Student: The target is a GntR family transcriptional regulator from Porphyromonadaceae.

Target sequence: MAYINVGFTYIIDYICEGILTGRFPEGERIPSVRDMAVLMQVAPNTVVHAYDKLSQRELIHTQRGVGYYITPGAFESVLAQRRKVFHEETVPQFKRDARLLGITPDELRELLEL

Starting minibinder: SPPPFSPAEREELLRRARAILEEFEREAERIVARGEGAEEELARLEERLFRLFMAFVDILVPRWSDESIALAREIFGILQQAAERIDRARERLQ

Backbone model:
Amino acid sequence: MAYINVGFTYIIDYICEGILTGRFPEGERIPSVRDMAVLMQVAPNTVVHAYDKLSQRELIHTQRGVGYYITPGAFESVLAQRRKVFHEETVPQFKRDARLLGITPDELRELLEL
Amino acid sequence: SPPPFSPAEREELLRRARAILEEFEREAERIVARGEGAEEELARLEERLFRLFMAFVDILVPRWSDESIALAREIFGILQQAAERIDRARERLQ
């Protein structure tokens, strides 16, 4: 679809979230490049790039002549990566924003429902 | 694995896609006719179409099968028509 276009990063994030939520269980098959291109309305090359990145991260693998599968251990790998990003990027950015906005410790406790 | 889409489920999803097309045709015409702020309104309409597209993806991908690929082609063909209405409206403003 020429008028709706997602980038390969969206496909990567969608698969990774699915691994964490159980939408894509370890050892299960995922759509082929061709089928995912239809489902995401992107060029096949966009899916190829996304699947290459996922494969490099050992989150998916191919069985030649059969298709792509979620690699055993992918759940823990994605979880570990998401926790790392949370601690190294998300929390520091939140703290910077809170300081800039003058958010008091009491306001912060209330926002987090602590 | 999730079960295939039933005939009733397929018809309901197609009905929703067609309703989206009809609504977006009306909205694009309304936006062009008003003129003021049209480019920004068309951009918001386009963003809404993208979110609706993603909602269909969230329904279709987890229940992926040979049958759901054919359904996906039908649904997204309809949504493509909605996108074309937005593009046509944008061209009329230029």
């Amino acid at each position: 679809m020429a008028y709706i276009n997602v980038g390969f990063t969206y496909i990567i994030d969608y698969i990774c979230e699915g691994i964490l939520t159980g939408r894509f269980p370890e050892g299960e098959r995922i759509p082929s490049v061709r089928d995912m291109a239809v489902l995401m309305q992107v060029a096949p090359n966009t899916v190829v790039h996304a699947y290459d990145k996922l494969s490099q991260r050992e989150l998916i693998h191919t069985q030649r002549g059969v298709g792509y599968y979620i690699t055993p251990g992918a759940f823990e790998s994605v979880l570990a990566q998401r926790r790392k990003v949370f601690h190294e990027e998300t929390v520091p950015q939140f703290k910077r924003d809170a300081r800039l906005l003058g958010i008091t410790p009491d306001e912060l406790r209330e926002l987090l429902e602590l | 694995s999730p079960p295939p889409f039933s005939p009733a489920e397929r018809e309901e999803l197609l009905r929703r896609a067609r309703a989206i097309l009809e609504e977006f045709e009306r909205e694009a015409e309304r936006i062009v006719a008003r003129g003021e702020g049209a480019e920004e309104e068309l951009a918001r309409l386009e963003e809404r179409l993208f979110r609706l597209f993603m909602a269909f993806v969230d329904i279709l991908v987890p229940r992926w099968s040979d049958e759901s690929i054919a359904l996906a082609r039908e649904i997204f063909g309809i949504l493509q028509q909605a996108a074309e209405r937005i593009d046509r409206a944008r061209e009329r403003l230029q």

Tutor: All structures and binding changes here are computed predictions, unconfirmed by measurement.

Student: The binder's Phe50 touches target Ile4 and Val6, Val57 touches Tyr14 and Met40, and Trp64 lies against Arg29, Ile30, Pro31 and Asp35. Would p.Phe50Tyr + p.Val57Pro + p.Trp64Asp make it hold more firmly?

Tutor: No, less firmly, by prediction, and no reliable pose emerges. Proline may disrupt helix 2, and aspartate lacks tryptophan's broad surface, but their effects cannot be separated.

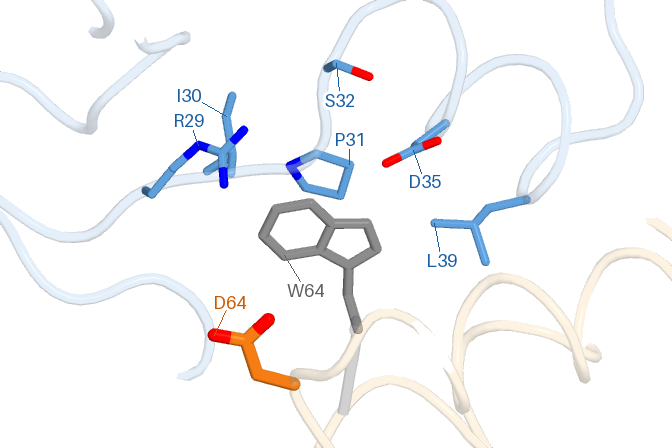
p.Trp64Asp overlaid on the earlier pose, with the old side chain gray, the new orange, and target residues including Pro31 and Asp35 blue. These views use one predicted model apiece and draw its polar contacts as dashes; only those that persist from model to model count as bonds in the text.

Student: Besides that Trp64 patch, binder Arg73 meets target Val38, and Gln80 meets Met1 and Tyr3. Is binding lower or higher after p.Trp64Phe + p.Arg73Gly + p.Gln80Tyr?

Tutor: Predicted binding is lower. The placement is too uncertain to read contacts, though glycine might loosen helix 3.

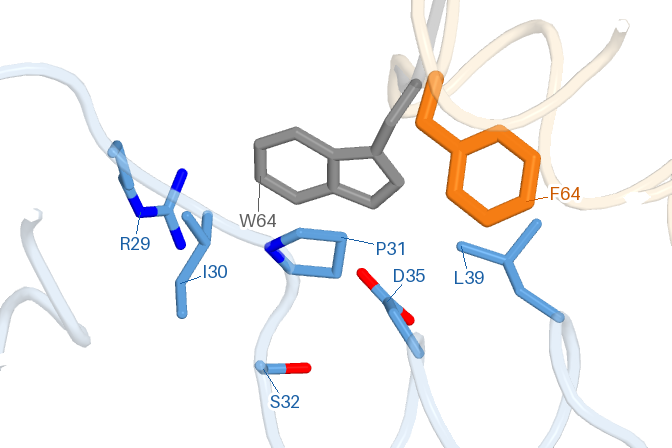
p.Trp64Phe overlaid on the earlier pose, beside target Arg29, Pro31 and Asp35.

Student: Binder Leu60 grazes target Leu39, Trp64 covers the Pro31 patch, and Phe76 touches Leu39 and Gln41. True or false: p.Leu60Tyr + p.Trp64Val + p.Phe76Val weakens binding.

Tutor: True, as modelled. No dependable pose results; shrinking two aromatics to valine plausibly costs packing.

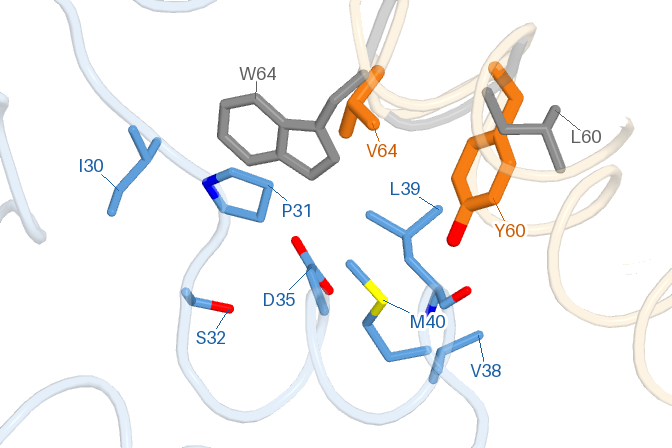
p.Trp64Val + p.Leu60Tyr overlaid on the earlier pose, near target Pro31, Asp35 and Leu39.

Student: Binder Phe53 contacts target Ile4, Met40 and Gln41, Met54 contacts Tyr10, and Arg73 contacts Val38. Would p.Phe53Ile + p.Met54Glu + p.Arg73Trp tighten the hold?

Tutor: No, the computed hold is looser and the pose uncertain. Burying glutamate's charge against target Tyr10 could be costly.

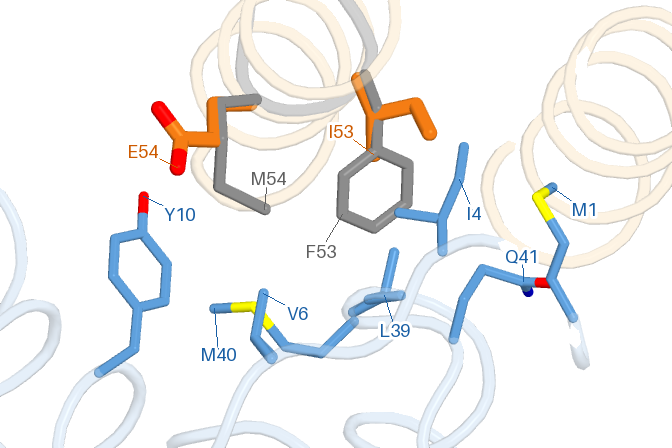
p.Phe53Ile + p.Met54Glu overlaid on the earlier pose, near target Ile4, Tyr10 and Met40.

Student: In binder helix 3, Arg73 rests on target Val38, and Ala83 and Glu84 on Tyr3. Does binding fall or rise with p.Arg73Ile + p.Ala83Gly + p.Glu84Met?

Tutor: It is predicted to fall, so the starting design remains the incumbent. Without a trustworthy pose, helix destabilization by glycine is only a guess.

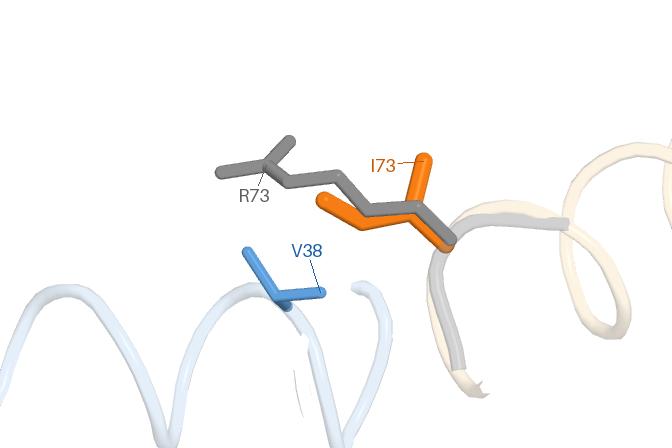
p.Arg73Ile overlaid on the earlier pose, beside target Val38.

Student: Binder Phe53 touches target Ile4, Met40 and Gln41; Ile69 touches Asp35, Val38 and Leu39; Phe76 touches Leu39 and Gln41. True or false: p.Phe53His + p.Ile69Arg + p.Phe76Met weakens binding.

Tutor: False, predicted binding strengthens, and this variant becomes the incumbent. His53 hydrogen-bonds to target Tyr3 and the Leu39 backbone, Arg69 forms a salt bridge with Asp35, and Met76 rests on Leu39. Giving polar target groups partners probably helps, though no single edit can be credited.

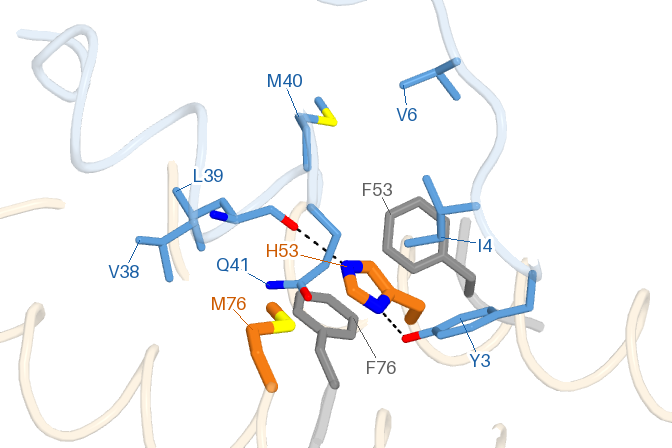
p.Phe53His + p.Phe76Met near target Tyr3, Ile4, Leu39 and Gln41.

Student: Binder Arg73 leans on target Val38. Would p.Arg73Glu alone give a firmer grip?

Tutor: Yes, the modelled grip is firmer, and the edit is kept. Glu73 still touches Val38, while binder Arg69 now approaches target Arg34. Glutamate may offset that crowded positive charge.

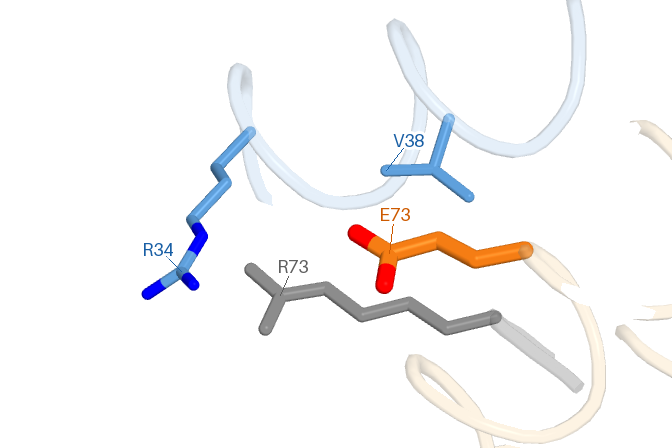
p.Arg73Glu beside target Arg34 and Val38.

Student: Binder Glu46 brushes target Tyr3. Is binding lower or higher after p.Glu46Asn?

Tutor: Neither; the prediction is essentially the same, and the incumbent stays. Asn46 only skims target Ile4, suggesting a peripheral position.

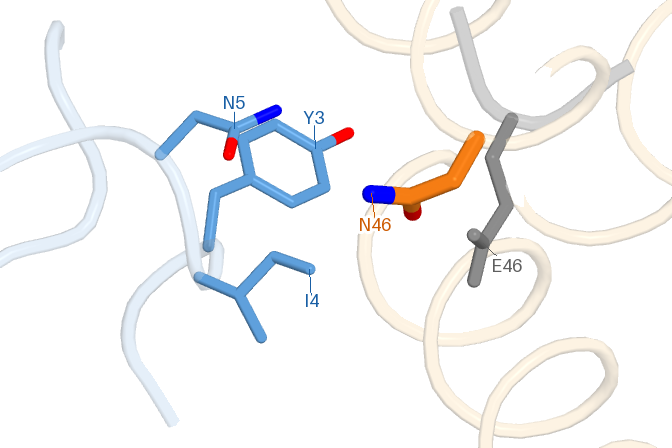
p.Glu46Asn near target Tyr3, Ile4 and Asn5.

Student: Binder Arg88, in helix 3, has no lasting target contact. True or false: p.Arg88Glu weakens binding.

Tutor: False; computed binding barely shifts, and the edit is dropped. Glu88 also finds no steady partner, probably why reversing the charge matters little.

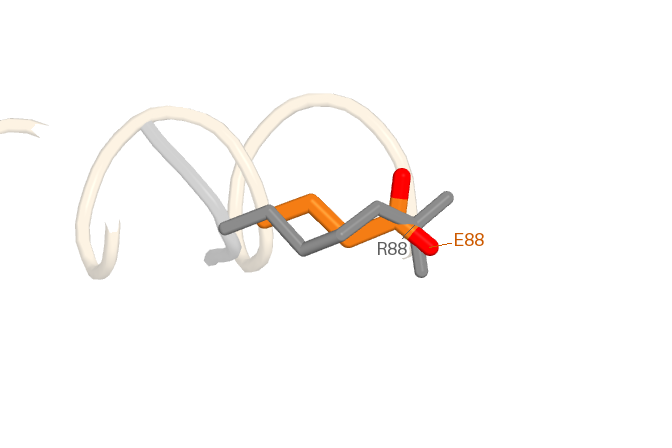
p.Arg88Glu, with no target residue close enough to draw.

Student: Binder Ala55, in helix 2, also lacks steady contact. Would p.Ala55Gly strengthen the hold?

Tutor: No, the expected hold is about the same, so Ala55 stays. Glycine doesn't engage the target either, and the contact shifts elsewhere seem inconsequential.

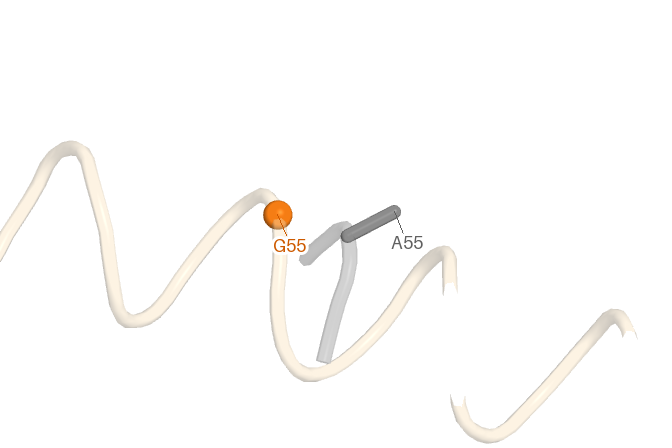
p.Ala55Gly, with no target residue within drawing range.

Student: Binder Asp58 grazes target Tyr14, Arg69 pairs with Asp35 and touches Arg34 and Val38, and Glu73 touches Val38. Is binding lower or higher after p.Asp58Met + p.Arg69Lys + p.Glu73Asp?

Tutor: Far lower, by prediction. Met58 meets target Tyr14 and Arg23, Lys69 keeps the salt bridge but loses Arg34 and Val38, and Asp73 scarcely reaches Val38. Shorter side chains at 69 and 73 may sacrifice packing despite preserving charge, though removing Asp58's charge could also matter.

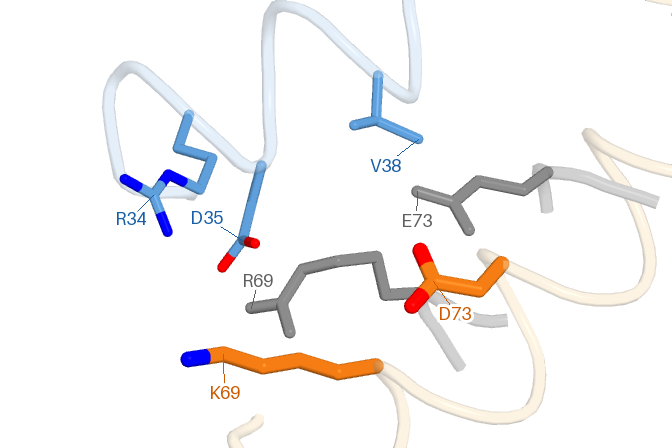
p.Arg69Lys + p.Glu73Asp beside target Arg34, Asp35 and Val38.

Student: Binder Leu49, Phe50 and Ala83 all touch target Tyr3, with Phe50 also reaching Ile4, Val6 and Tyr10. True or false: p.Leu49Trp + p.Phe50Tyr + p.Ala83Val weakens binding.

Tutor: True, it is predicted weaker. Trp49 merely brushes target Gln41, Tyr50 retains only Tyr3, and Val83 has no steady contact. Binder His53 also loses its bond to Tyr3, so the added bulk may disturb this patch.

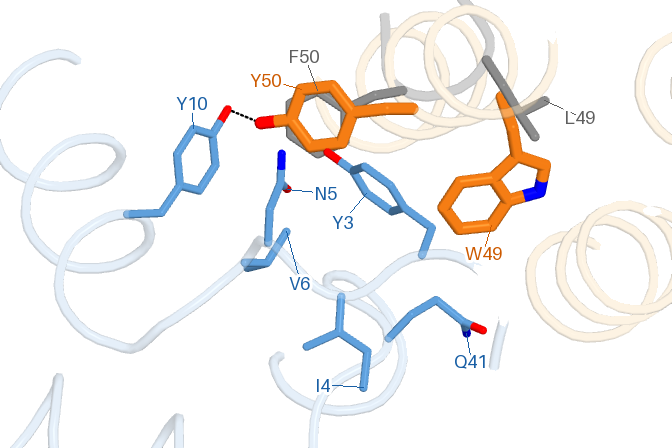
p.Phe50Tyr + p.Leu49Trp near target Tyr3, Val6, Tyr10 and Gln41.

Student: With binder Leu49 against target Tyr3, would p.Leu49Ala hold more firmly?

Tutor: No, less firmly in the model. Alanine hardly reaches Tyr3, and this lone edit suggests that leucine's contact with the ring is useful.

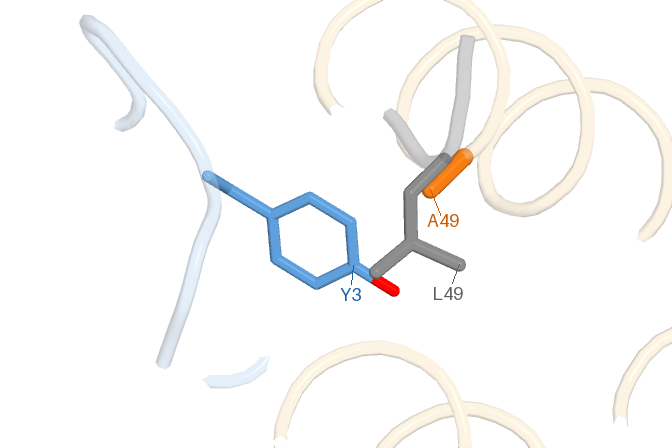
p.Leu49Ala beside target Tyr3.

Student: Binder Val61 touches target Phe24 and Leu39, while binder Glu41 and Pro62 lack steady contacts. Does binding fall or rise with p.Glu41Ala + p.Val61Ile + p.Pro62Ala?

Tutor: Predicted binding rises, making this the incumbent. Ile61 reaches target Tyr14, Arg23, Phe24, Pro31 and Leu39; neither alanine engages the target. Isoleucine probably fills this largely hydrophobic patch better, although replacing proline might also steady helix 2.

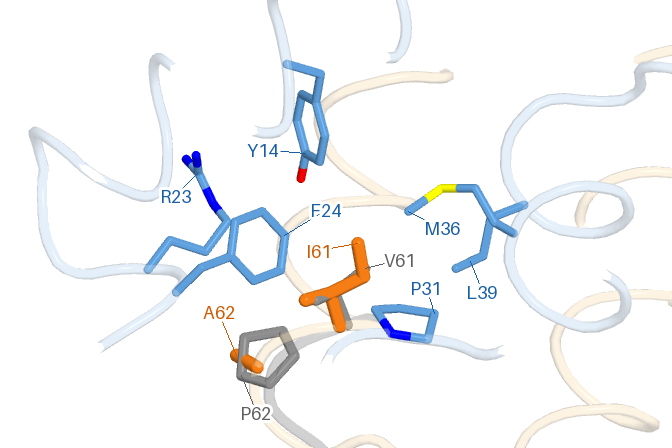
p.Val61Ile + p.Pro62Ala near target Tyr14, Arg23, Phe24, Pro31 and Leu39.

Student: Binder Leu49 meets target Tyr3, Val57 meets Tyr14 and Leu39, and Leu60 meets Leu39. True or false: p.Leu49Phe + p.Val57Leu + p.Leu60Trp weakens binding.

Tutor: True, as computed. Phe49 moves to target Ile4, Leu57 adds Tyr10 and Met40, and Trp60 keeps Leu39. Binder His53 trades its Leu39 backbone bond for one to Tyr10, so the larger residues may shift the fit unfavorably.

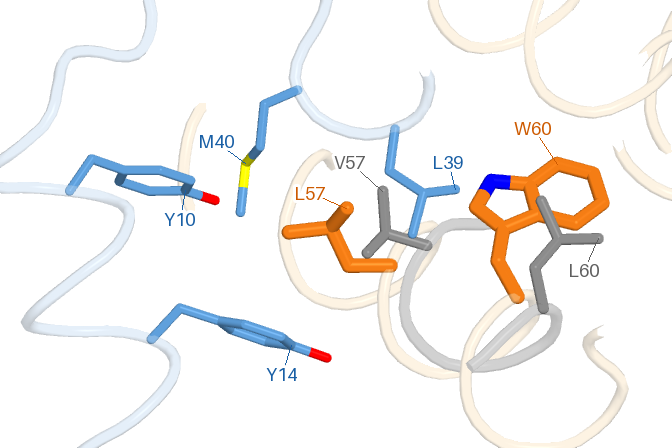
p.Val57Leu + p.Leu60Trp near target Tyr10, Tyr14, Leu39 and Met40.

Student: Binder Leu49 touches target Tyr3, His53 bonds to the Leu39 backbone and touches Gln41, and Arg69 pairs with Asp35 beside Arg34. Would p.Leu49Phe + p.His53Phe + p.Arg69His tighten the grip?

Tutor: No, the predicted grip is far weaker. Phe49 meets target Ile4, Phe53 meets Met40 and Gln41, and His69 hydrogen-bonds to Arg34 and Asp35. These contacts probably cannot replace the lost backbone bond and salt bridge.

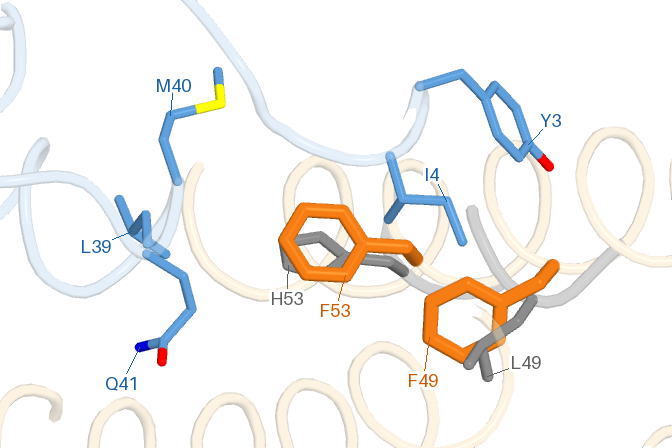
p.His53Phe + p.Leu49Phe near target Ile4, Leu39, Met40 and Gln41.

Student: Binder Leu49 contacts target Tyr3, Phe50 spans Tyr3, Val6 and Tyr10, and Asp87 skims Met1. Is binding lower or higher after p.Leu49Phe + p.Phe50Val + p.Asp87Thr?

Tutor: Lower, as modelled. Phe49 keeps target Tyr3, but Val50 touches only Ile4, and Thr87 has no steady partner. Losing Phe50's broad coverage is a plausible cause.

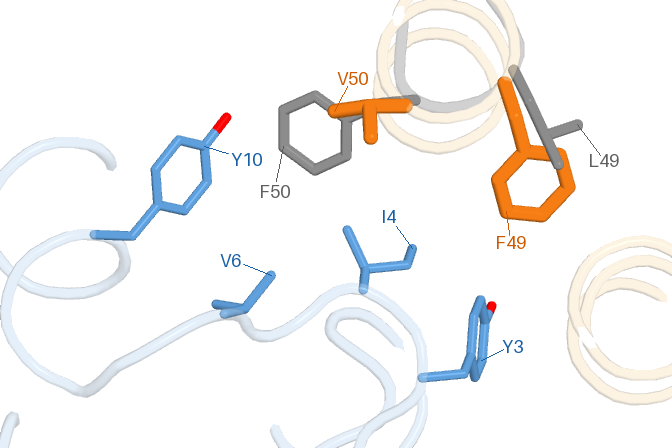
p.Phe50Val + p.Leu49Phe near target Tyr3, Ile4, Val6 and Tyr10.

Student: Which design is best overall?

Tutor: The incumbent, carrying p.Glu41Ala + p.Phe53His + p.Val61Ile + p.Pro62Ala + p.Ile69Arg + p.Arg73Glu + p.Phe76Met. It is predicted to bind far better than the start, with a confidently modelled interface.

Final sequence: SPPPFSPAEREELLRRARAILEEFEREAERIVARGEGAEEALARLEERLFRLHMAFVDILIARWSDESRALAEEIMGILQQAAERIDRARERLQ

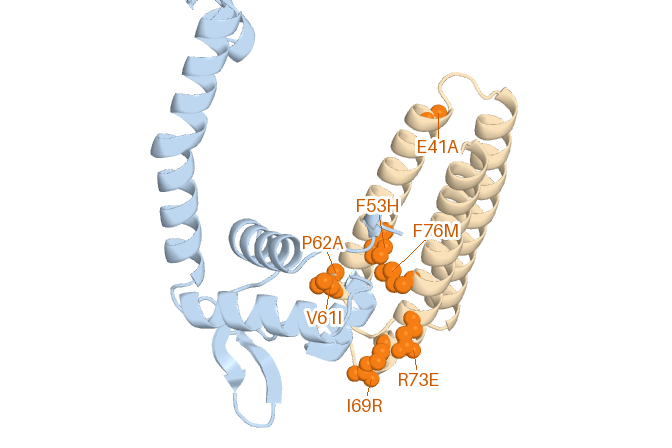
The whole final complex, with the target pale blue, the binder pale orange, and side chains differing from the start as orange spheres.

Student: What does this target want from a binder?

Tutor: The predictions favor closely fitted hydrophobic side chains along binder helix 2: Leu49 on target Tyr3, Phe50 across Tyr3, Val6 and Tyr10, Met54 and Val57 against Tyr14, and Ile61 by Phe24 and Pro31. Binder Leu60, Trp64 and Met76 cover target Leu39.

They also favor specific polar partners: binder His53 for the target's Leu39 backbone, Asp58 for Tyr14 and Arg23, and Trp64 and Arg69 for Asp35. At binder position 73, near target Arg34, they prefer glutamate to arginine.

They disfavor trimming binder Leu49 to alanine. More tentatively, because these edits come in groups, they argue against adding bulk at binder positions 49, 57 and 60, replacing Phe50 or Trp64, shortening the charged residues at 69 and 73, or putting proline or glycine into helical positions that touch the target.